# Fitting a nanobody to an acidic, aromatic face of argininosuccinate lyase

This site on argininosuccinate lyase from Citreimonas salinaria mixes exposed aromatic rings with many carboxylates. A binder has to cover the rings without paying too much to strip water from the charges beside them.

The structures and binding effects described here are all computed, and none is measured. Numbering is sequential along each chain and follows no antibody scheme.

Target sequence: MTRLVLISCFSAVCLSTSALAQDTFTLDNNTGYTITAVFAAPSEDDDWGPNILGERIAHRETMEVTLDTETSGCMWDLRYEFSDGEFFEEYEVDVCRISGESYILE

Starting nanobody: EVQLVESGGGLVQTGGSLRLSCTASGSISLPDSMGWYRQVPGTQYELVAGIIRNGITLYEDSVKGRFTISRDNAKNTLYLQMNSLKPEDTGMYYCAGSSGEGKLKSWGQGTQVTVSS

Computed backbone of the complex, before any changes:
Amino acid sequence: MTRLVLISCFSAVCLSTSALAQDTFTLDNNTGYTITAVFAAPSEDDDWGPNILGERIAHRETMEVTLDTETSGCMWDLRYEFSDGEFFEEYEVDVCRISGESYILE
Amino acid sequence: EVQLVESGGGLVQTGGSLRLSCTASGSISLPDSMGWYRQVPGTQYELVAGIIRNGITLYEDSVKGRFTISRDNAKNTLYLQMNSLKPEDTGMYYCAGSSGEGKLKSWGQGTQVTVSS
């Protein structure tokens, strides 16, 4: 499916799967640490906004992340906070391109 | 805001290697969260590799096993060792990062990597 365009799918069926979350990807925590907070903001925004994580993400657990790409576009910055007090920030993530996929943090 | 400076780019043949370096100007410490990004002009940036202060690393699938990100605290330098280079690795390479205060990131000016077939 990923690439798309597999003409393997007649349009009608693909249309029913258009609810497959252009705005949604799976965050897969494979870091060895627990993720304690996740922030996402459009890349051009000056603020992170609120923590979007409802529950912590333990090592080898996943969480679905849904972002409003219709309103704010495809390019987002992400921030992850970890149980040891460290953090990682990732910039210019094309959420539209990774929609429907697993985004693995190792 | 910290200013980052990349170096080590150049022209190399397919299968070759390069090592990129990134330092903060003025003897300022590198940000705690760092990454290498690449861009072909007119396209979007792509994260190539990231590193957290505790040593956790992340890699884009297309470079995993070929590229190694590392940080040398004694030299205050971030590195990207690029092996087995391919023409599709051609692009402008930037380091970027943040010390985590608000949403404030720093980008370098970039260093060109060109891989000939």

In the starting model, CDR1 and CDR2 lie against the target strand running from Glu86 to Glu90, while CDR3 reaches toward target Asp77 and the loop around Trp48. Each round is compared with the parent sequence, meaning the best design so far.

## The CDRs along the target's aromatic strand

In round 1, the variant with Arg53Tyr, Asn54Asp and Leu58Ile is predicted to bind far less tightly than the parent sequence. In the parent's CDR2, Arg53 forms a salt bridge with target Glu86, Asn54 hydrogen-bonds to target Asp84, and Leu58 rests on target Phe88 and Leu105. The variant cannot be placed reliably, but removing a positive charge and adding a negative one plausibly suits this acidic patch poorly.

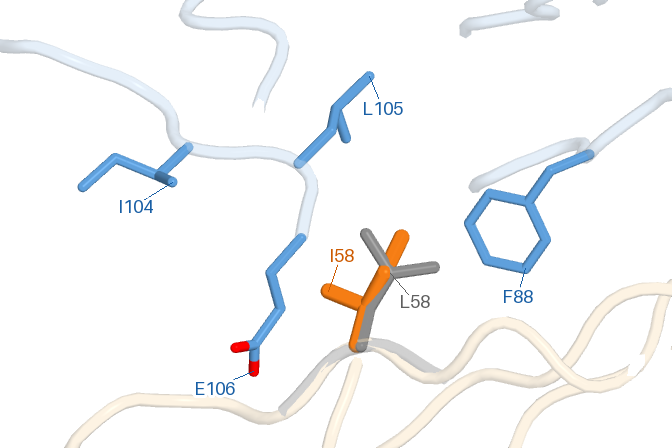
Leu58Ile is laid onto the parent's pose near target Phe88, Ile104, Leu105 and Glu106, with the old side chain gray, the new one orange and target residues blue. The close-ups each come from a single predicted structure, whose polar contacts are dashed; a bond that most other predictions lack is treated as absent in the text.

Round 2 combines Ser33Gly, Thr57Ile and Gly100Ala, and the predicted effect on binding is strongly unfavorable. Ser33 in CDR1 sits against target Phe87 and Phe88 and hydrogen-bonds to the backbone of target Glu89, whereas binder Thr57 and Gly100 only graze the surface. Losing the serine hydroxyl is a reasonable suspect, though the variant has no dependable pose to check.

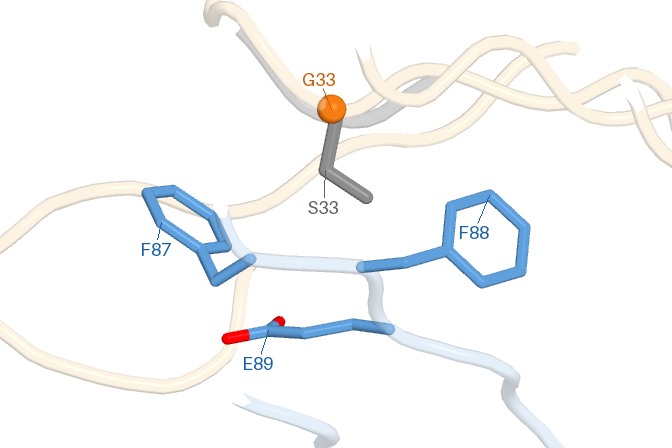
Ser33Gly is shown beside target Phe87, Phe88 and Glu89.

Adding Ser33Lys, Tyr59Asn and Lys105Arg in round 3 is expected to make binding much weaker. Binder Tyr59 has no lasting contact, while Lys105 in CDR3 engages target Asp77, Tyr91 and the Ser43 backbone. A long lysine may not fit where Ser33 meets the strand, but the new geometry is uncertain and the mutations cannot be separated.

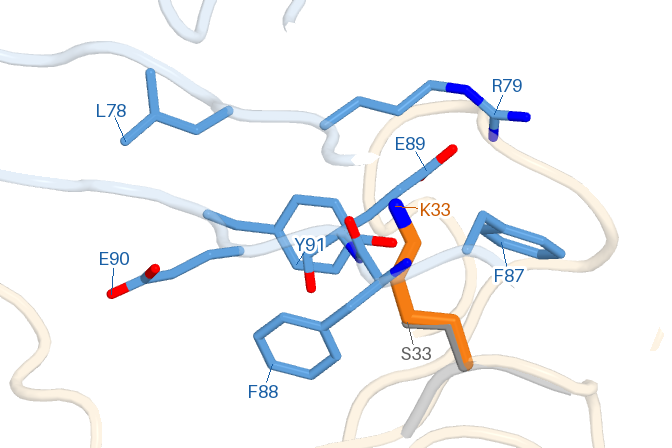
Ser33Lys is laid onto the parent's pose near target Arg79 and the stretch from Phe87 to Tyr91.

## The base of CDR3 and target Tyr91

The Gly97Ile variant of round 4 is predicted to bind less tightly than the parent sequence. Like the glycine, the isoleucine only brushes target Tyr91, so its bulk buys no real packing. Elsewhere, binder Lys103 trades a hydrogen bond to the target's Ser43 backbone for one to Pro42, and binder Glu46 gains a salt bridge with target Arg97. These contacts do not explain the loss; a branched residue may strain the base of the loop.

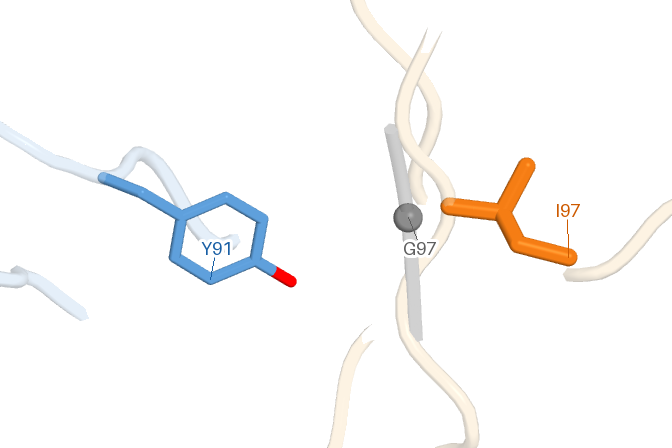
Gly97Ile is shown beside target Tyr91.

For Ala96Gly in round 5, the computed effect on binding is favorable, and the mutation is carried forward. The alanine leans on target Tyr91, while glycine makes no persistent contact. Some packing disappears elsewhere too, although binder Lys103 gains a hydrogen bond to the backbone of target Pro42. Removing the methyl group may let CDR3 settle more comfortably, but the contacts alone do not account for the gain.

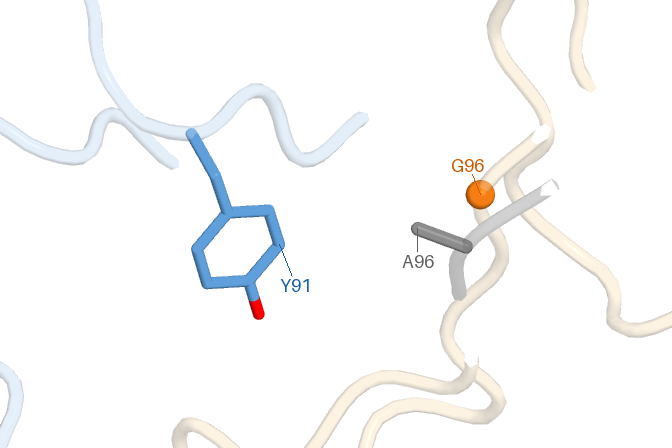
Ala96Gly is shown next to target Tyr91.

## CDR2 and CDR3 beside the acidic loops

Adding Asn54Thr, Gly55Arg and Gly100Met in round 6 is expected to weaken binding greatly, and no trustworthy pose emerges. The binder gives up the amide that bonds to target Asp84, along with two glycines that make little or no contact. Glycine permits backbone angles that other residues resist, so loop shape could also suffer.

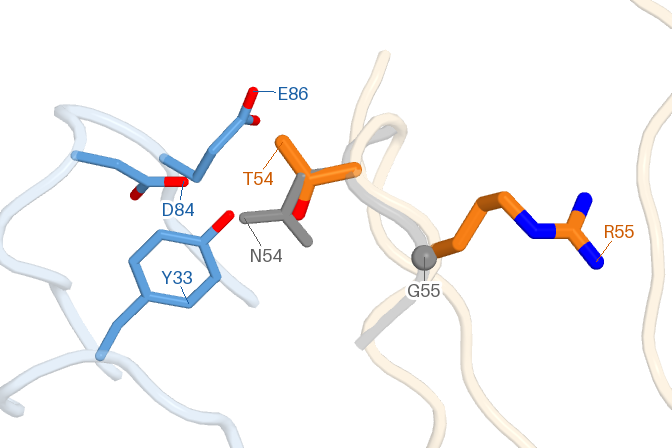
Asn54Thr and Gly55Arg are shown near target Tyr33, Asp84 and Glu86.

In round 7, the Leu104Ser variant is predicted to bind more tightly and becomes the parent sequence. This CDR3 leucine only skims target Tyr91, whereas the serine hydrogen-bonds to it through its own backbone. Neighboring binder Lys103 also recovers its bond to the backbone of target Ser43. The smaller side chain probably helps by letting the loop sit differently.

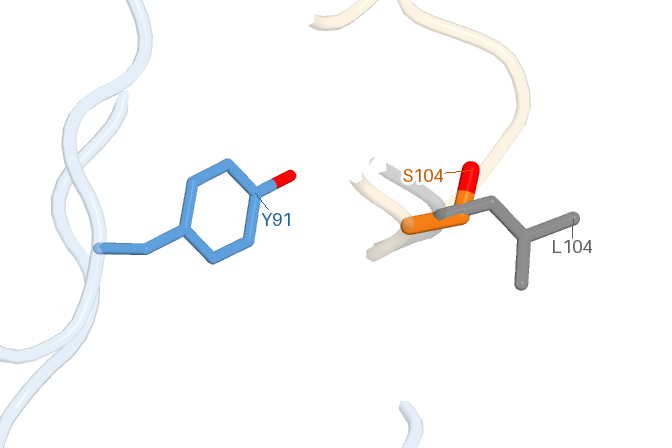
Leu104Ser is shown with target Tyr91.

Round 8 brings Ile52Ala, Lys103Arg and Lys105Arg, with a favorable predicted effect on binding, and all three are kept. In CDR2, Ala52 gives up most of the isoleucine's packing against target Phe82, Phe87 and Phe88. In CDR3, Arg103 retains the salt bridge to target Asp77 and the contact with Trp48, and bonds to the target backbone at Asp45 and Asp47 instead of Ser43 and Asp45.

Binder Lys105, which by now only lies against target Tyr91, becomes an arginine that also pairs with target Asp77. Binder Gly102 gains a backbone bond to target Trp48, while Ser104 loses its bond to target Tyr91. Arginine's broad guanidinium group suits a cluster of carboxylates and carbonyls, but no single mutation can take the credit.

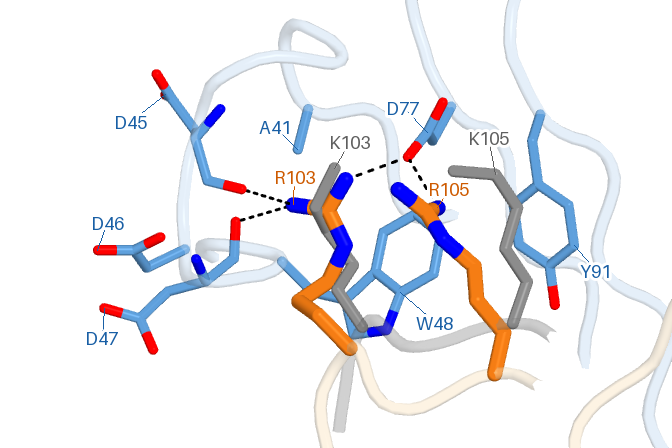
Lys103Arg and Lys105Arg are shown among target Asp45, Asp46, Asp47, Trp48, Asp77 and Tyr91.

## CDR1 over target Phe87 and Phe88

Adding Ser33Pro, Gly100Tyr and Arg105Tyr in round 9 is expected to make binding far weaker. Binder Pro33 still meets target Phe88 but loses Phe87 and the Glu89 backbone bond, having no donor to offer. Binder Tyr105 keeps target Tyr91 but cannot form the Asp77 salt bridge, and Tyr100 finds no stable partner. Polar anchors thus vanish from both CDR1 and CDR3, which likely explains the drop.

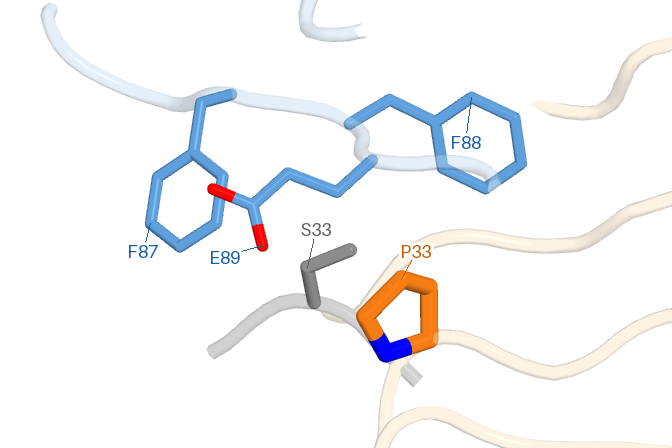
Ser33Pro is shown against target Phe87, Phe88 and Glu89.

The round 10 variant, with Asp32Pro, Ser33Arg and Thr57Val, is predicted to bind much less tightly than the parent sequence. In the parent, binder Asp32 and Ser33 both touch target Phe87, and Thr57 shares a backbone-to-backbone bond with target Glu106. The variant's placement is unresolved, though a rigid proline beside a bulky arginine could distort CDR1.

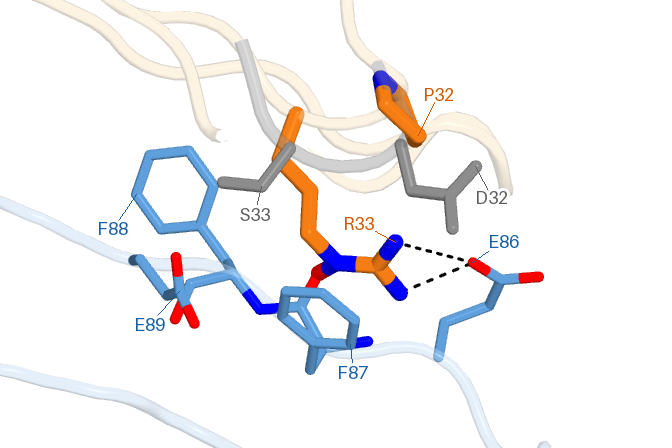
Ser33Arg and Asp32Pro are shown along target Glu86, Phe87, Phe88 and Glu89.

For Ser33Asp, Ile51Gln and Gly97Leu in round 11, the computed effect on binding is strongly unfavorable. Binder Asp33 keeps target Phe88 but loses Phe87 and the Glu89 backbone bond, while binder positions 51 and 97 remain marginal contacts. The pose shifts, and framework Tyr37 stops packing against target Tyr91. A carboxylate is probably a poor substitute for a hydroxyl beside this acidic strand, though the other mutations may contribute.

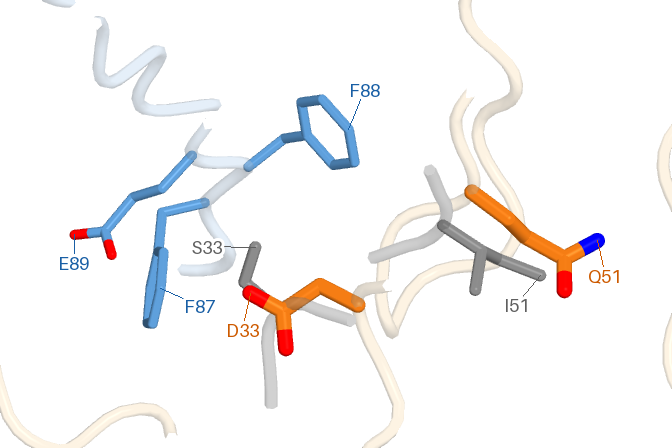
Ser33Asp and Ile51Gln are shown near target Phe87, Phe88 and Glu89.

Adding Met34Phe in round 12 is expected to make binding weaker. Either side chain leaves this position scarcely in reach of target Phe88, and a new contact between binder Asn54 and target Asp84 does not explain the loss. This residue usually points into a nanobody's core, so a rigid ring may disturb the support beneath CDR1.

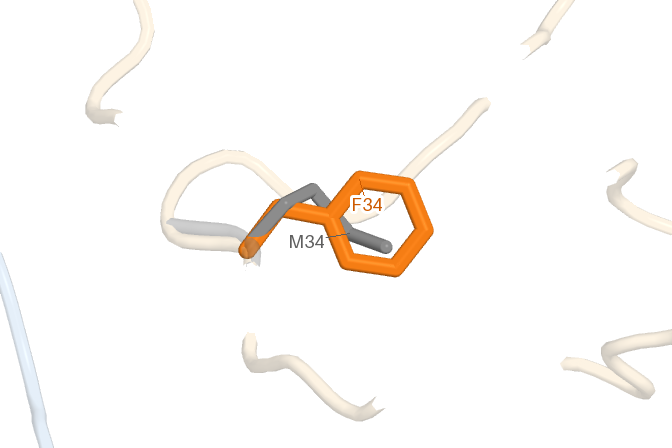
Met34Phe is shown with no target residue close enough to be drawn.

## The acidic rim and the phenylalanine patch

In round 13, the Asn54Asp variant is predicted to bind less tightly than the parent sequence. The asparagine hydrogen-bonds to target Asp84 and lies against target Tyr33 and Glu86. Aspartate keeps the Glu86 contact but puts a negative charge next to Asp84 in place of the bond. Because the two side chains are almost the same shape, charge and the lost donor are the likely causes.

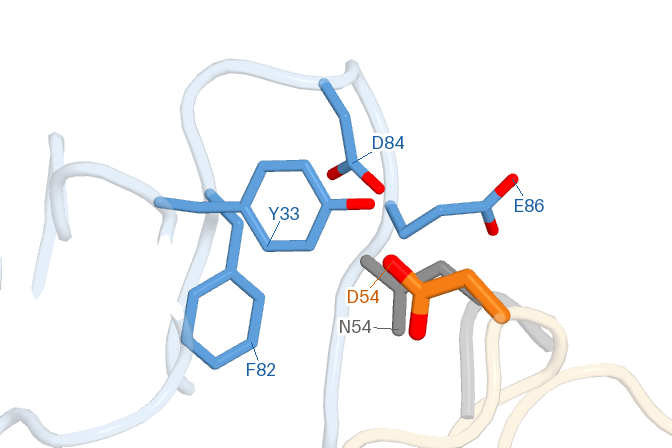
Asn54Asp is shown among target Tyr33, Phe82, Asp84 and Glu86.

Round 14 combines Gly50Pro, Asn54His and Arg103Trp, with a strongly unfavorable predicted effect on binding. Binder Pro50 gains packing against target Phe88 and Glu90, and His54 reaches target Phe82 but loses the Asp84 bond. Binder Trp103 still lies on the target's Trp48 loop, without arginine's backbone bonds or its salt bridge to Asp77. The added packing apparently cannot repay the lost polar interactions.

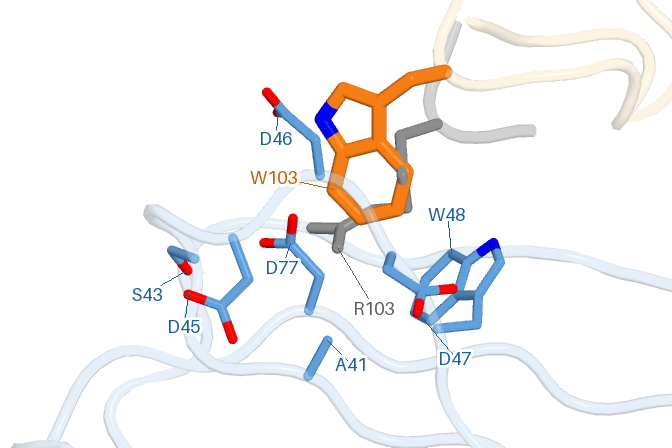
Arg103Trp is shown beside target Asp45, Asp46, Asp47, Trp48 and Asp77.

Adding Arg53Glu, Ser99Tyr and Arg105Gly in round 15 is expected to weaken binding. Binder Glu53 faces target Glu86 with a like charge where there was a salt bridge. Binder Gly105 loses target Asp77 and most of the Tyr91 contact, while Tyr99, like the serine, only grazes target Phe87. The shift toward negative charge is the simplest interpretation.

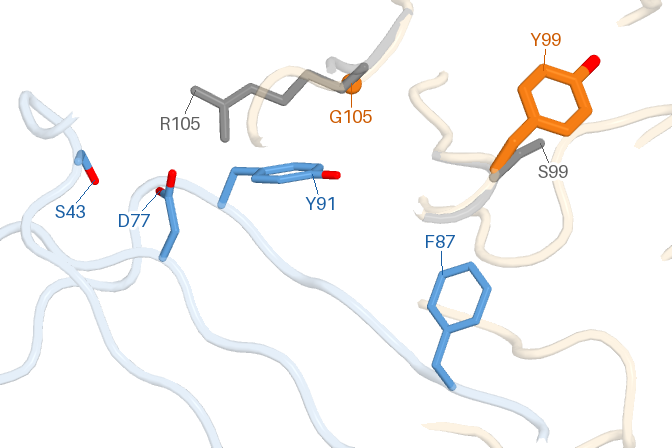
Arg105Gly and Ser99Tyr are shown with target Ser43, Asp77, Phe87 and Tyr91.

The Ala52Leu variant of round 16 is predicted to bind far less tightly than the parent sequence. Leucine restores the packing against target Phe82, Phe87 and Phe88 that isoleucine once made, so missing contacts are not the explanation. A large side chain here may crowd the neighboring loops or hold them off the strand. That fits round 8, without proving that Ile52Ala drives the gain there.

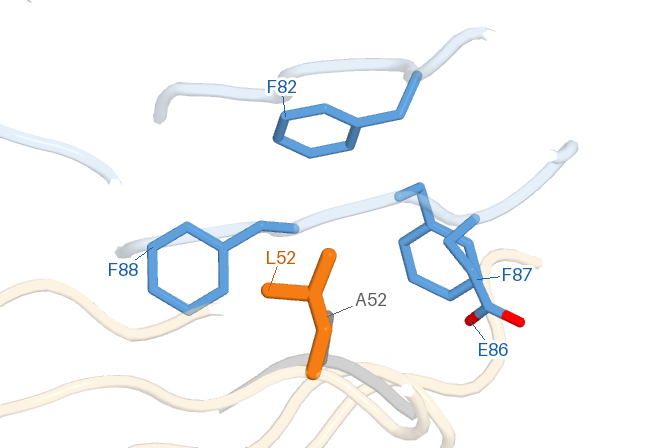
Ala52Leu is shown facing target Phe82, Glu86, Phe87 and Phe88.

For Ser33Trp in round 17, the computed effect on binding is strongly unfavorable. Tryptophan retains the contacts with target Phe87 and Phe88 and the Glu89 backbone bond, and adds packing against target Glu89 and Tyr91. Nothing in those contacts accounts for the loss. Perhaps the indole is too large for so close an approach to the strand.

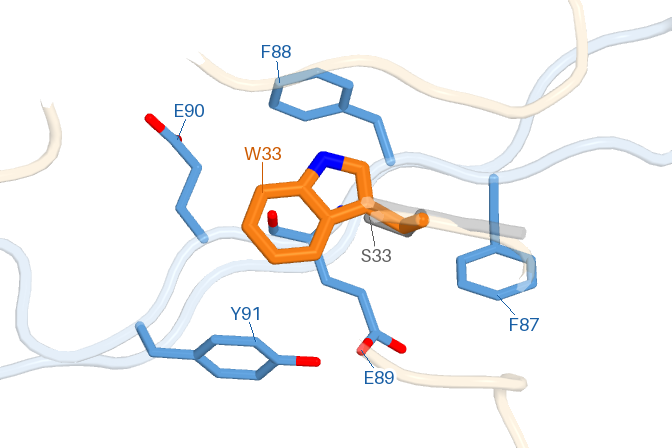
Ser33Trp is shown along the target stretch from Phe87 to Tyr91.

## The whole interface

The best design is the one from round 8, carrying Ile52Ala, Ala96Gly, Lys103Arg, Leu104Ser and Lys105Arg. It is predicted to bind far better than the starting nanobody, and its interface is modelled with confidence.

Final sequence: EVQLVESGGGLVQTGGSLRLSCTASGSISLPDSMGWYRQVPGTQYELVAGIARNGITLYEDSVKGRFTISRDNAKNTLYLQMNSLKPEDTGMYYCGGSSGEGRSRSWGQGTQVTVSS

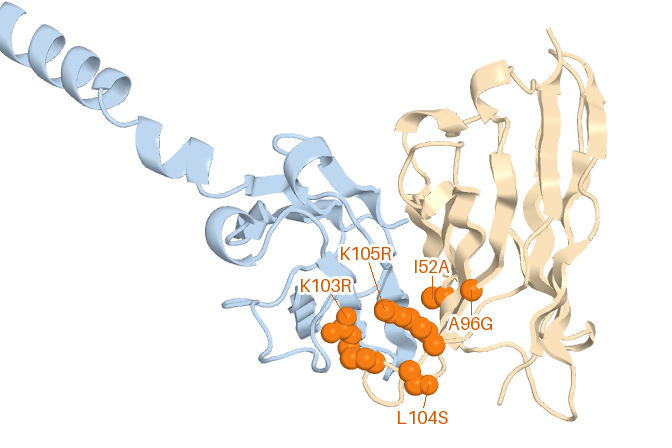
The whole final complex is shown with the target pale blue, the binder pale orange and the side chains that differ from the start as orange spheres.

The predictions favor a binder that meets the target's acids with positive charges and hydrogen-bond donors. Binder Arg103 and Arg105 converge on target Asp77, Arg53 pairs with target Glu86, and the neutral amide of Asn54 bonds to target Asp84. Hydrophobic cover comes from binder Ile56 and Leu58 around target Leu105, and from framework Tyr37 and Trp107 on target Tyr91.

Close to the target's rings, the predictions favor small binder residues: serine at 33 and 104, alanine at 52, and glycine at 96 and 97. Every variant that replaces Ser33 fares far worse, although only tryptophan is tested alone. They argue against acidic side chains at binder positions 53 and 54, against trading the CDR3 arginines for aromatics, and against extra bulk at 33, 34, 52 or 97, even where it adds contacts.